# Fitting a nanobody to a plasmid stabilisation protein

A surface built from both helix and strand poses a mixed chemical problem. Hydrophobic side chains favor burial, charged ones need water or a partner, and exposed backbone accepts only well-aligned hydrogen bonds. Our target, a plasmid stabilisation system protein from Bacillota, presents such a surface to a nanobody.

Target sequence: MQLKLSKQAQKYLDSVDSNTRKKLYKALEQLSKLEGNIVKLKGTNNCYRYKIAHYRILFKWDKGDIMITVAEINTRTNIKY

Starting nanobody: EVQLLESGGGLVQPGGSLRLSCAASGFTISKYSMSWVRQAPGKGPEWVSGIMYFVITPYYADSVKGRFTISRDNSKNTLYLQMNSLRAEDTAVYYCARPYLGGPLDDIDYRGQGTLVTVSS

Co-folded model of the target and the binder:
């Protein structure tokens, strides 16, 4: 399957350092195969979360579709209090 | 054996355009992530643009967005870089590359010998 990256996801990838970007692209490659730490989001038809380290990748995928839409890439833990 | 052969470099004035080509042999270009990397004199390599086989839209470094376009022709097994609105800072040897681990920023598995682009008045 192929990924379509949202504007936020692409901007995030551009904003991180080279080593982090490499790790996130490796995670996106796994995600394109629907492999890795993936959880379906409760109360949604087609929304999922991929977790890697302290990053979360939110994506949408309709069953039978050859394309996955990456909606957001965020960190969950960088906010202090 | 895997081979990548770049061509299309040359001398061009600021504001000009060039199209780089990279003929691939020994593998099917559509099955791999491909990238353009450049190295200016006295500087380290810079990732310019890439097509990841698992992402629909290409990647561009901020320094070239809106000016450069990566593409490929799978029937000719060839990668292209269209460079418009060229600037002096675009002067470099440009390499076509196949990243080792399938991402555009991973260590390079194979690259060509490069083609020199000089932007000078």
């Amino acid at each position: 399957m192929q990924l379509k990256l949202s504007k936020q996801a692409q901007k995030y990838l551009d904003s991180v350092d080279s080593n982090t970007r490499k790790k996130l692209y490796k995670a996106l490659e796994q995600l394109s195969k629907l492999e890795g730490n993936i959880v379906k989001l409760k109360g949604t038809n087609n929304c999922y979360r991929y977790k890697i380290a302290h990053y979360r990748i939110l994506f949408k995928w309709d069953k039978g579709d050859i394309m996955i839409t990456v909606a957001e890439i965020n960190t969950r833990t960088n906010i202090k209090y | 054996e895997v081979q990548l052969l770049e061509s299309g470099g040359g001398l061009v004035q600021p504001g000009g355009s060039l199209r780089l080509s990279c003929a691939a042999s020994g593998f099917t270009i559509s099955k791999y992530s491909m990238s353009w990397v450049r190295q200016a004199p006295g500087k380290g390599p810079e990732w310019v643009s890439g097509i990841m086989y698992f992402v629909i839209t290409p990647y561009y470094a901020d320094s070239v967005k809106g000016r450069f376009t990566i593409s490929r022709d799978n029937s000719k097994n060839t990668l292209y870089l269209q460079m418009n609105s060229l600037r002096a800072e675009d002067t470099a040897v440009y390499y076509c590359a196949r990243p080792y681990l399938g991402g555009p920023l991973d260590d390079i598995d194979y690259r060509g010998q490069g083609t020199l682009v000089t932007v000078s008045s």

Every structure and outcome here is a computational prediction, not a lab measurement. Each variant is built on the reference, the best design so far. Residues are numbered sequentially along each chain, not by an antibody scheme.

## Asp106Ser

Asp106 sits in the binder's CDR3 loop. The starting design has no reliable placement on the target, so its contacts are unknown. All told, the Asp106Ser variant is predicted to bind more weakly. Its placement is also uncertain, leaving the loss unexplained.

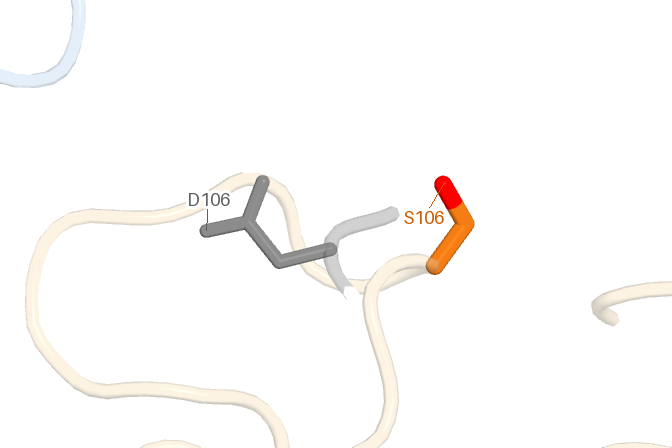
Asp106Ser, with the old binder laid onto the new pose; close-ups show old side chains gray, new ones orange and target residues blue, though none is near enough here. In every panel, a dashed line is a polar contact in that particular model; the text follows the consensus of the predictions, so the two can differ.

## Phe54Ile/Val55Ile

Two CDR2 neighbors, their partners still unknown, become isoleucine. What the pair does, basically, is reduce predicted binding. No trustworthy pose emerges, and this variant alone cannot tell us which substitution is responsible.

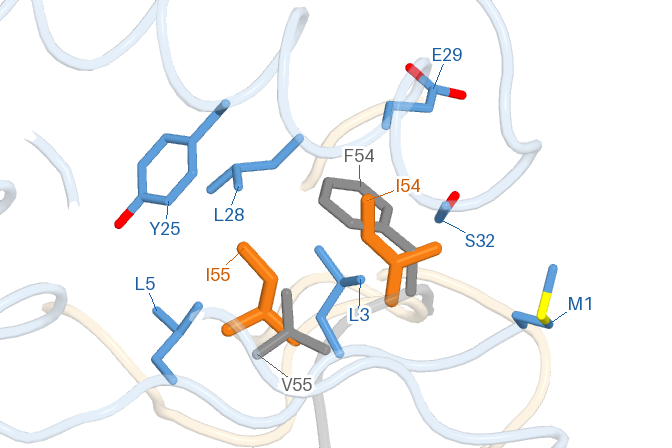
Phe54Ile/Val55Ile, with target residues including Leu3, Leu5, Tyr25 and Leu28.

## Phe54Asn/Gly102Tyr

This variant removes an aromatic ring from CDR2 and adds one to CDR3. Introduced into the binder, the two substitutions lower the expected affinity. Again there are no dependable contacts to interpret, and the starting design remains the reference.

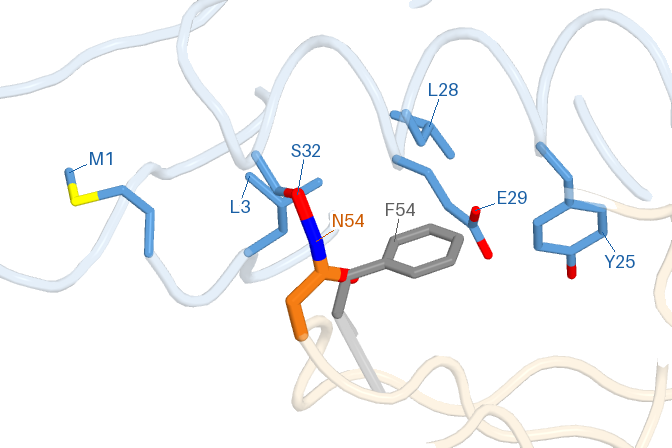
Phe54Asn, with target residues including Leu3, Tyr25, Leu28 and Glu29.

## Val55Ile

Here binder Val55 gains one carbon and keeps its branch next to the backbone. Predicted binding improves, and the variant becomes the reference.

The nanobody now has a credible pose, with Ile55 against target Leu3, Leu5 and Tyr25. The extra carbon probably helps fill a hydrophobic patch between strand and helix. This also points to Phe54Ile as the harmful half of the earlier pair.

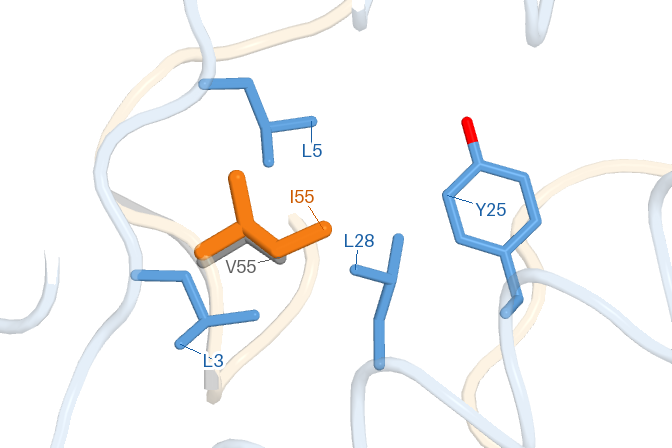
Val55Ile beside target Leu3, Leu5, Tyr25 and Leu28.

## Asp106Trp

In the new reference, binder Asp106 hydrogen-bonds to target Ser18. Incorporating Asp106Trp is predicted to reduce affinity, and the pose becomes uncertain. Since small serine and bulky tryptophan both do worse, the carboxylate may matter more than size.

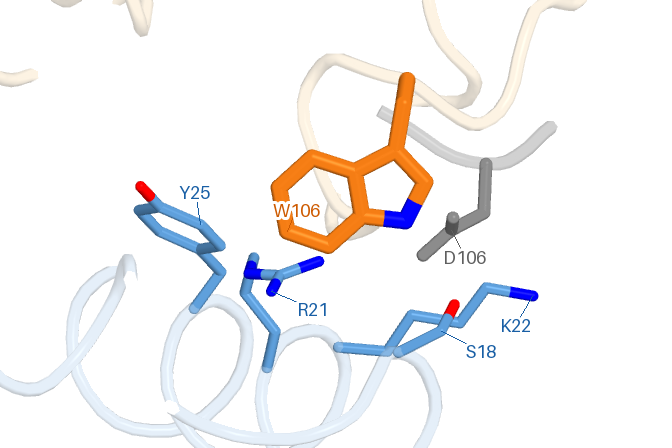
Asp106Trp laid onto the earlier pose, near target Ser18, Arg21, Lys22 and Tyr25.

## Phe54Leu

Binder Phe54 rests against target Leu28 and Glu29, while its backbone hydrogen-bonds to that of target Leu3. All told, the Phe54Leu variant is modelled as binding far more weakly, with no dependable placement. Leucine is hydrophobic too, so the position seems to need the broad, flat ring, which isoleucine and asparagine also lack.

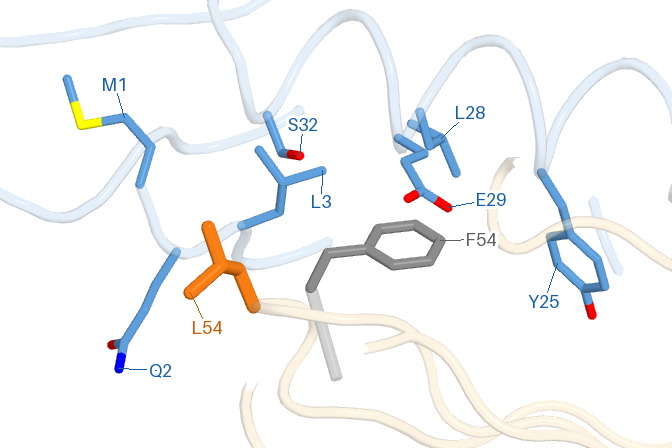
Phe54Leu, with target residues including Leu3, Tyr25, Leu28 and Glu29.

## Thr57Gln/Pro104Leu

Thr57 in CDR2 has no consistent partner, while Pro104 in CDR3 leans on target Tyr25. What these substitutions do is boost predicted binding, and both are carried forward.

Gln57 lies along target Lys4 and Leu5 and hydrogen-bonds to the Leu5 backbone. Leu104 reaches target Arg21 and Lys22 as well as Tyr25. Longer reach plausibly outweighs two losses: binder Ile55's contact with target Leu3, and a salt bridge from binder Lys65 to target Asp14. Neither substitution can take the credit alone.

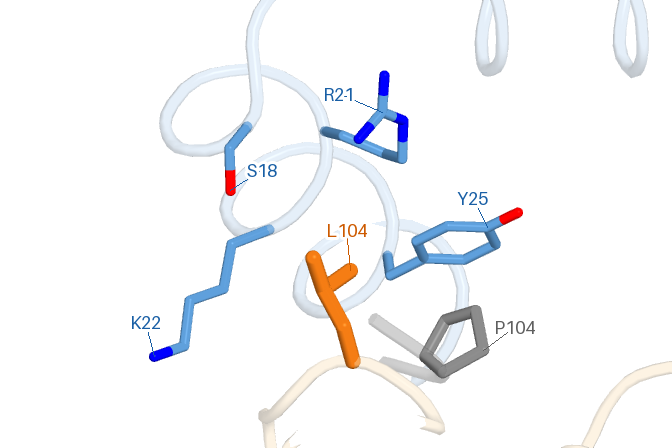
Pro104Leu beside target Ser18, Arg21, Lys22 and Tyr25.

## Met52Tyr/Leu104Asp

Met52 in CDR2 touches target Tyr25, and binder Leu104 covers target Arg21, Lys22 and Tyr25. Introduced together, these substitutions give a computed affinity that is severely compromised.

Tyr52 keeps the Tyr25 contact, but Asp104 retains only Lys22. The two contacts lost in the previous variant return without rescuing it. Reduced hydrophobic coverage of the helix is a possible cause, though the paired change leaves that open.

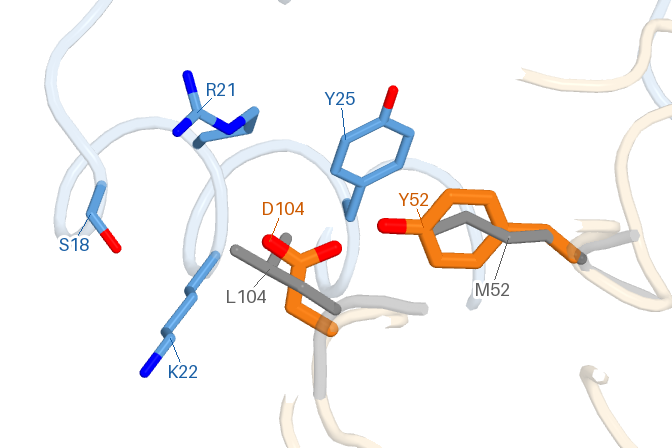
Met52Tyr/Leu104Asp with target Ser18, Arg21, Lys22 and Tyr25.

## Gln57Glu

Binder Gln57, which contacts target Lys4 and Leu5, trades its amide for a similarly sized acid. With Gln57Glu, predicted binding suffers.

Glu57 keeps those contacts and a hydrogen bond to the Leu5 backbone, and adds target Gln10. Binder Ile56 also gains target Gln2 and Leu3. The contacts do not explain the decline, although partly burying a charge may carry a cost.

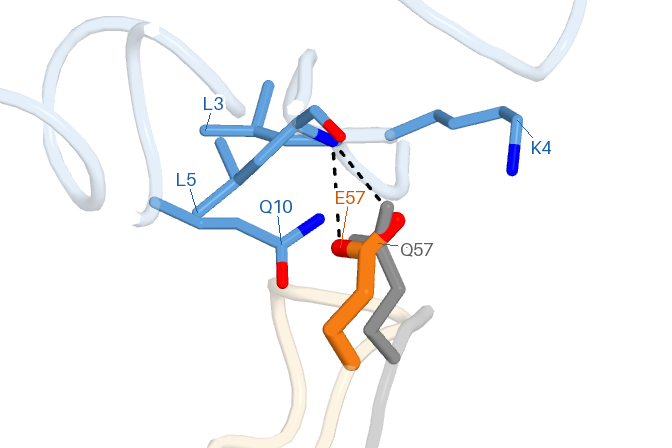
Gln57Glu beside target Leu3, Lys4, Leu5 and Gln10.

## Gly102Pro

Gly102 in CDR3 only grazes target Lys22, Lys26 and Glu29. Incorporating proline is not expected to alter affinity appreciably, so the reference stays.

Pro102 brushes target Tyr25, and binder Leu104 loses target Arg21 and Tyr25. Meanwhile, binder Ile55 and Ile56 gain strand contacts and the Lys65 salt bridge returns. These shifts may roughly cancel.

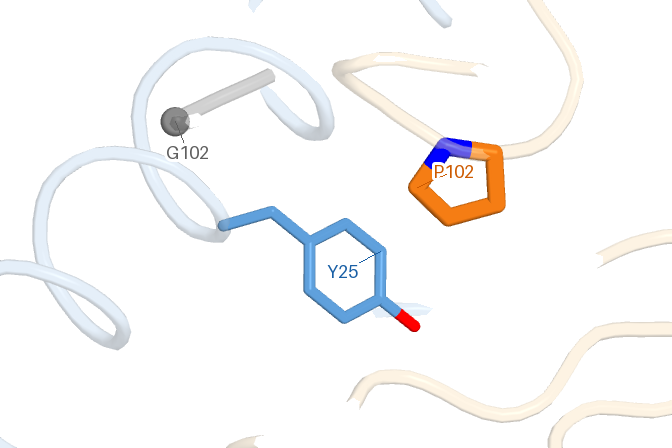
Gly102Pro near target Tyr25, with the old binder laid onto the new pose.

## Tyr59Phe

Tyr59 in CDR2 hydrogen-bonds to target Tyr25, and phenylalanine removes its hydroxyl. All told, this variant is predicted to bind about as well as the reference, and it is not kept. Phe59 makes only glancing contact with Tyr25, and a salt bridge from binder Asp107 to target Lys22 disappears. Neither polar interaction appears essential.

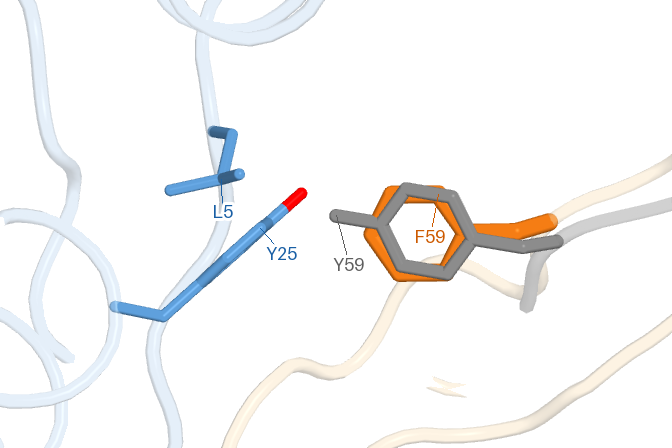
Tyr59Phe beside target Leu5 and Tyr25.

## Met52Tyr

Binder Met52, lying against target Tyr25, now changes alone. What Met52Tyr does is greatly boost predicted binding, making this the new reference.

Tyr52 has the same partner, so the gain may come from how well a rigid aromatic ring fits against another. This variant differs from Met52Tyr/Leu104Asp only at position 104, which identifies aspartate as the liability in that pair, despite the positive target residues nearby.

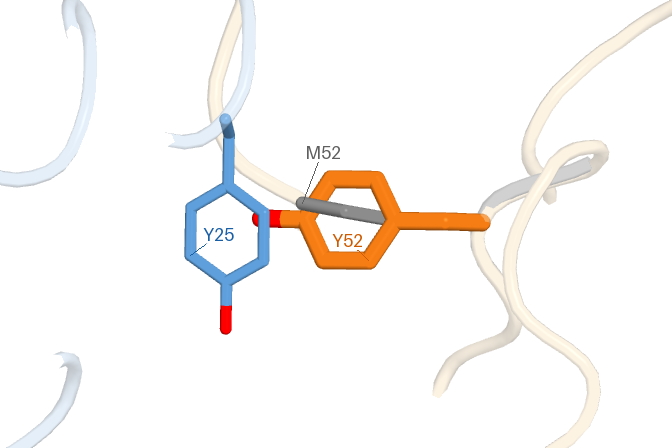
Met52Tyr beside target Tyr25.

## Ile55Leu

Binder Ile55 nestles against target Leu5 and Tyr25. Introducing its isomer, leucine, gives a sharply lower predicted affinity.

Leu55 keeps both partners and adds target Leu3, while binder Ile56 gains target Met67, so lost contacts are not the explanation. With valine also inferior, the position may need both isoleucine's length and its branch near the backbone, which favors strand-like conformations.

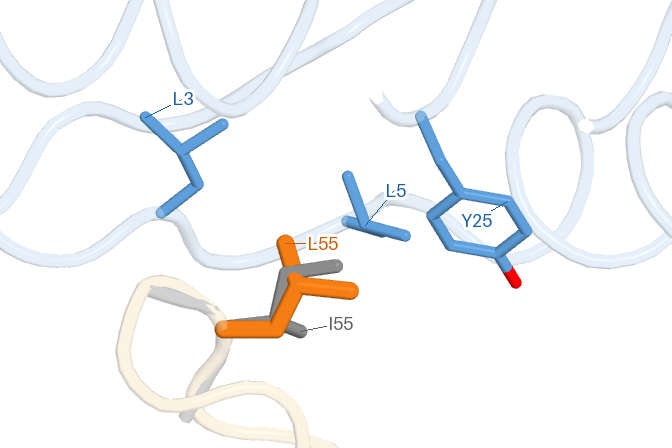
Ile55Leu beside target Leu3, Leu5 and Tyr25.

## Tyr53Trp/Gly102Lys

Tyr53 in CDR2 lies against target Glu29 and hydrogen-bonds to it, and also makes a backbone hydrogen bond to target Gln2. Binder Gly102 skims target Lys22, Lys26 and Glu29. With this pair, modelled binding suffers badly, and no reliable pose remains. Tryptophan lacks tyrosine's hydroxyl, and lysine brings positive charge toward target lysines. Either could be responsible.

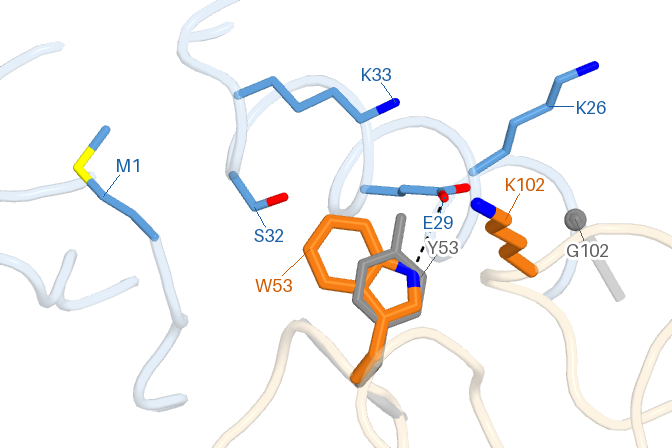
Tyr53Trp/Gly102Lys with target Met1, Lys26, Glu29, Ser32 and Lys33.

## Tyr59Asp

Binder Tyr59, hydrogen-bonded to target Tyr25, now loses its whole ring. Incorporating Tyr59Asp leaves expected affinity about the same, and the reference is unchanged. Asp59 sits near the like-charged target Asp14, while binder Ile56 picks up target Met67. Together with the phenylalanine result, this suggests a tolerant position.

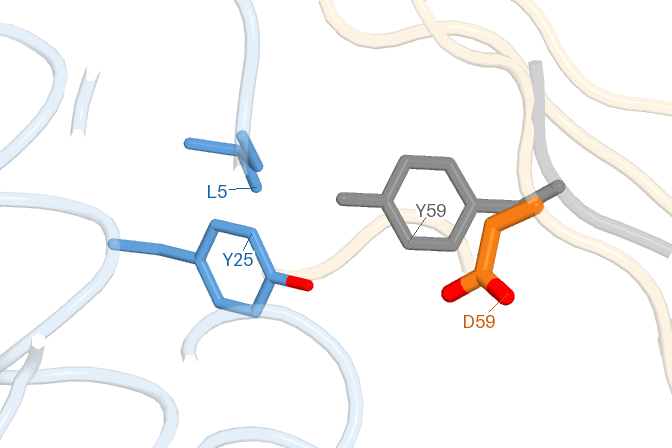
Tyr59Asp beside target Leu5 and Tyr25.

## Leu104Gln/Asp107Tyr

In CDR3, Leu104 spans target Arg21, Lys22 and Tyr25, while Asp107 only just reaches Lys22. All told, this variant is predicted to bind far more weakly. Neither new side chain holds a consistent target contact. That fits a need for a nonpolar residue at position 104, though Asp107Tyr may contribute.

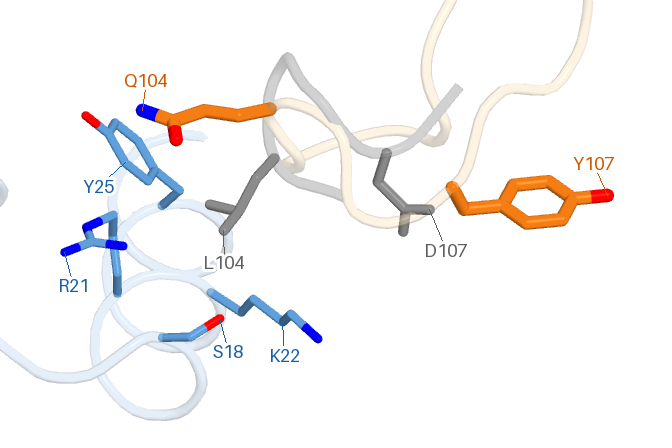
Leu104Gln/Asp107Tyr with target Ser18, Arg21, Lys22 and Tyr25.

## Met52Tyr/Val55Ile/Thr57Gln/Pro104Leu

The best design carries these four substitutions. Its interface is confidently modelled, and its predicted binding is far better than the starting nanobody's.

Final sequence: EVQLLESGGGLVQPGGSLRLSCAASGFTISKYSMSWVRQAPGKGPEWVSGIYYFIIQPYYADSVKGRFTISRDNSKNTLYLQMNSLRAEDTAVYYCARPYLGGLLDDIDYRGQGTLVTVSS

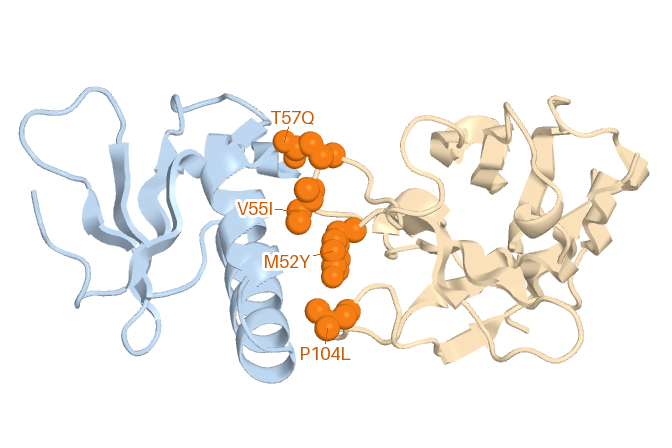
The whole complex, with the target pale blue, the binder pale orange and the Met52Tyr/Val55Ile/Thr57Gln/Pro104Leu side chains as orange spheres.

## What this target wants

The predictions favor a CDR2 that pairs with the target's strand, through backbone hydrogen bonds from binder Phe54 and Ile56 to target Leu3. Around target Tyr25, they favor particular binder shapes: aromatic rings at 52 and 54, isoleucine at 55, and a nonpolar leucine at 104 that also meets target Arg21 and Lys22. Binder Tyr53 supplies a hydrogen bond to target Glu29, and neutral Gln57 reaches the target's Leu5 backbone.

Binder position 59 tolerates change, and 102 accepts proline. The predictions disfavor acids at 57 or 104, replacing Asp106 with serine or tryptophan, and treating hydrophobic residues as interchangeable at 54 and 55, where even leucine is costly.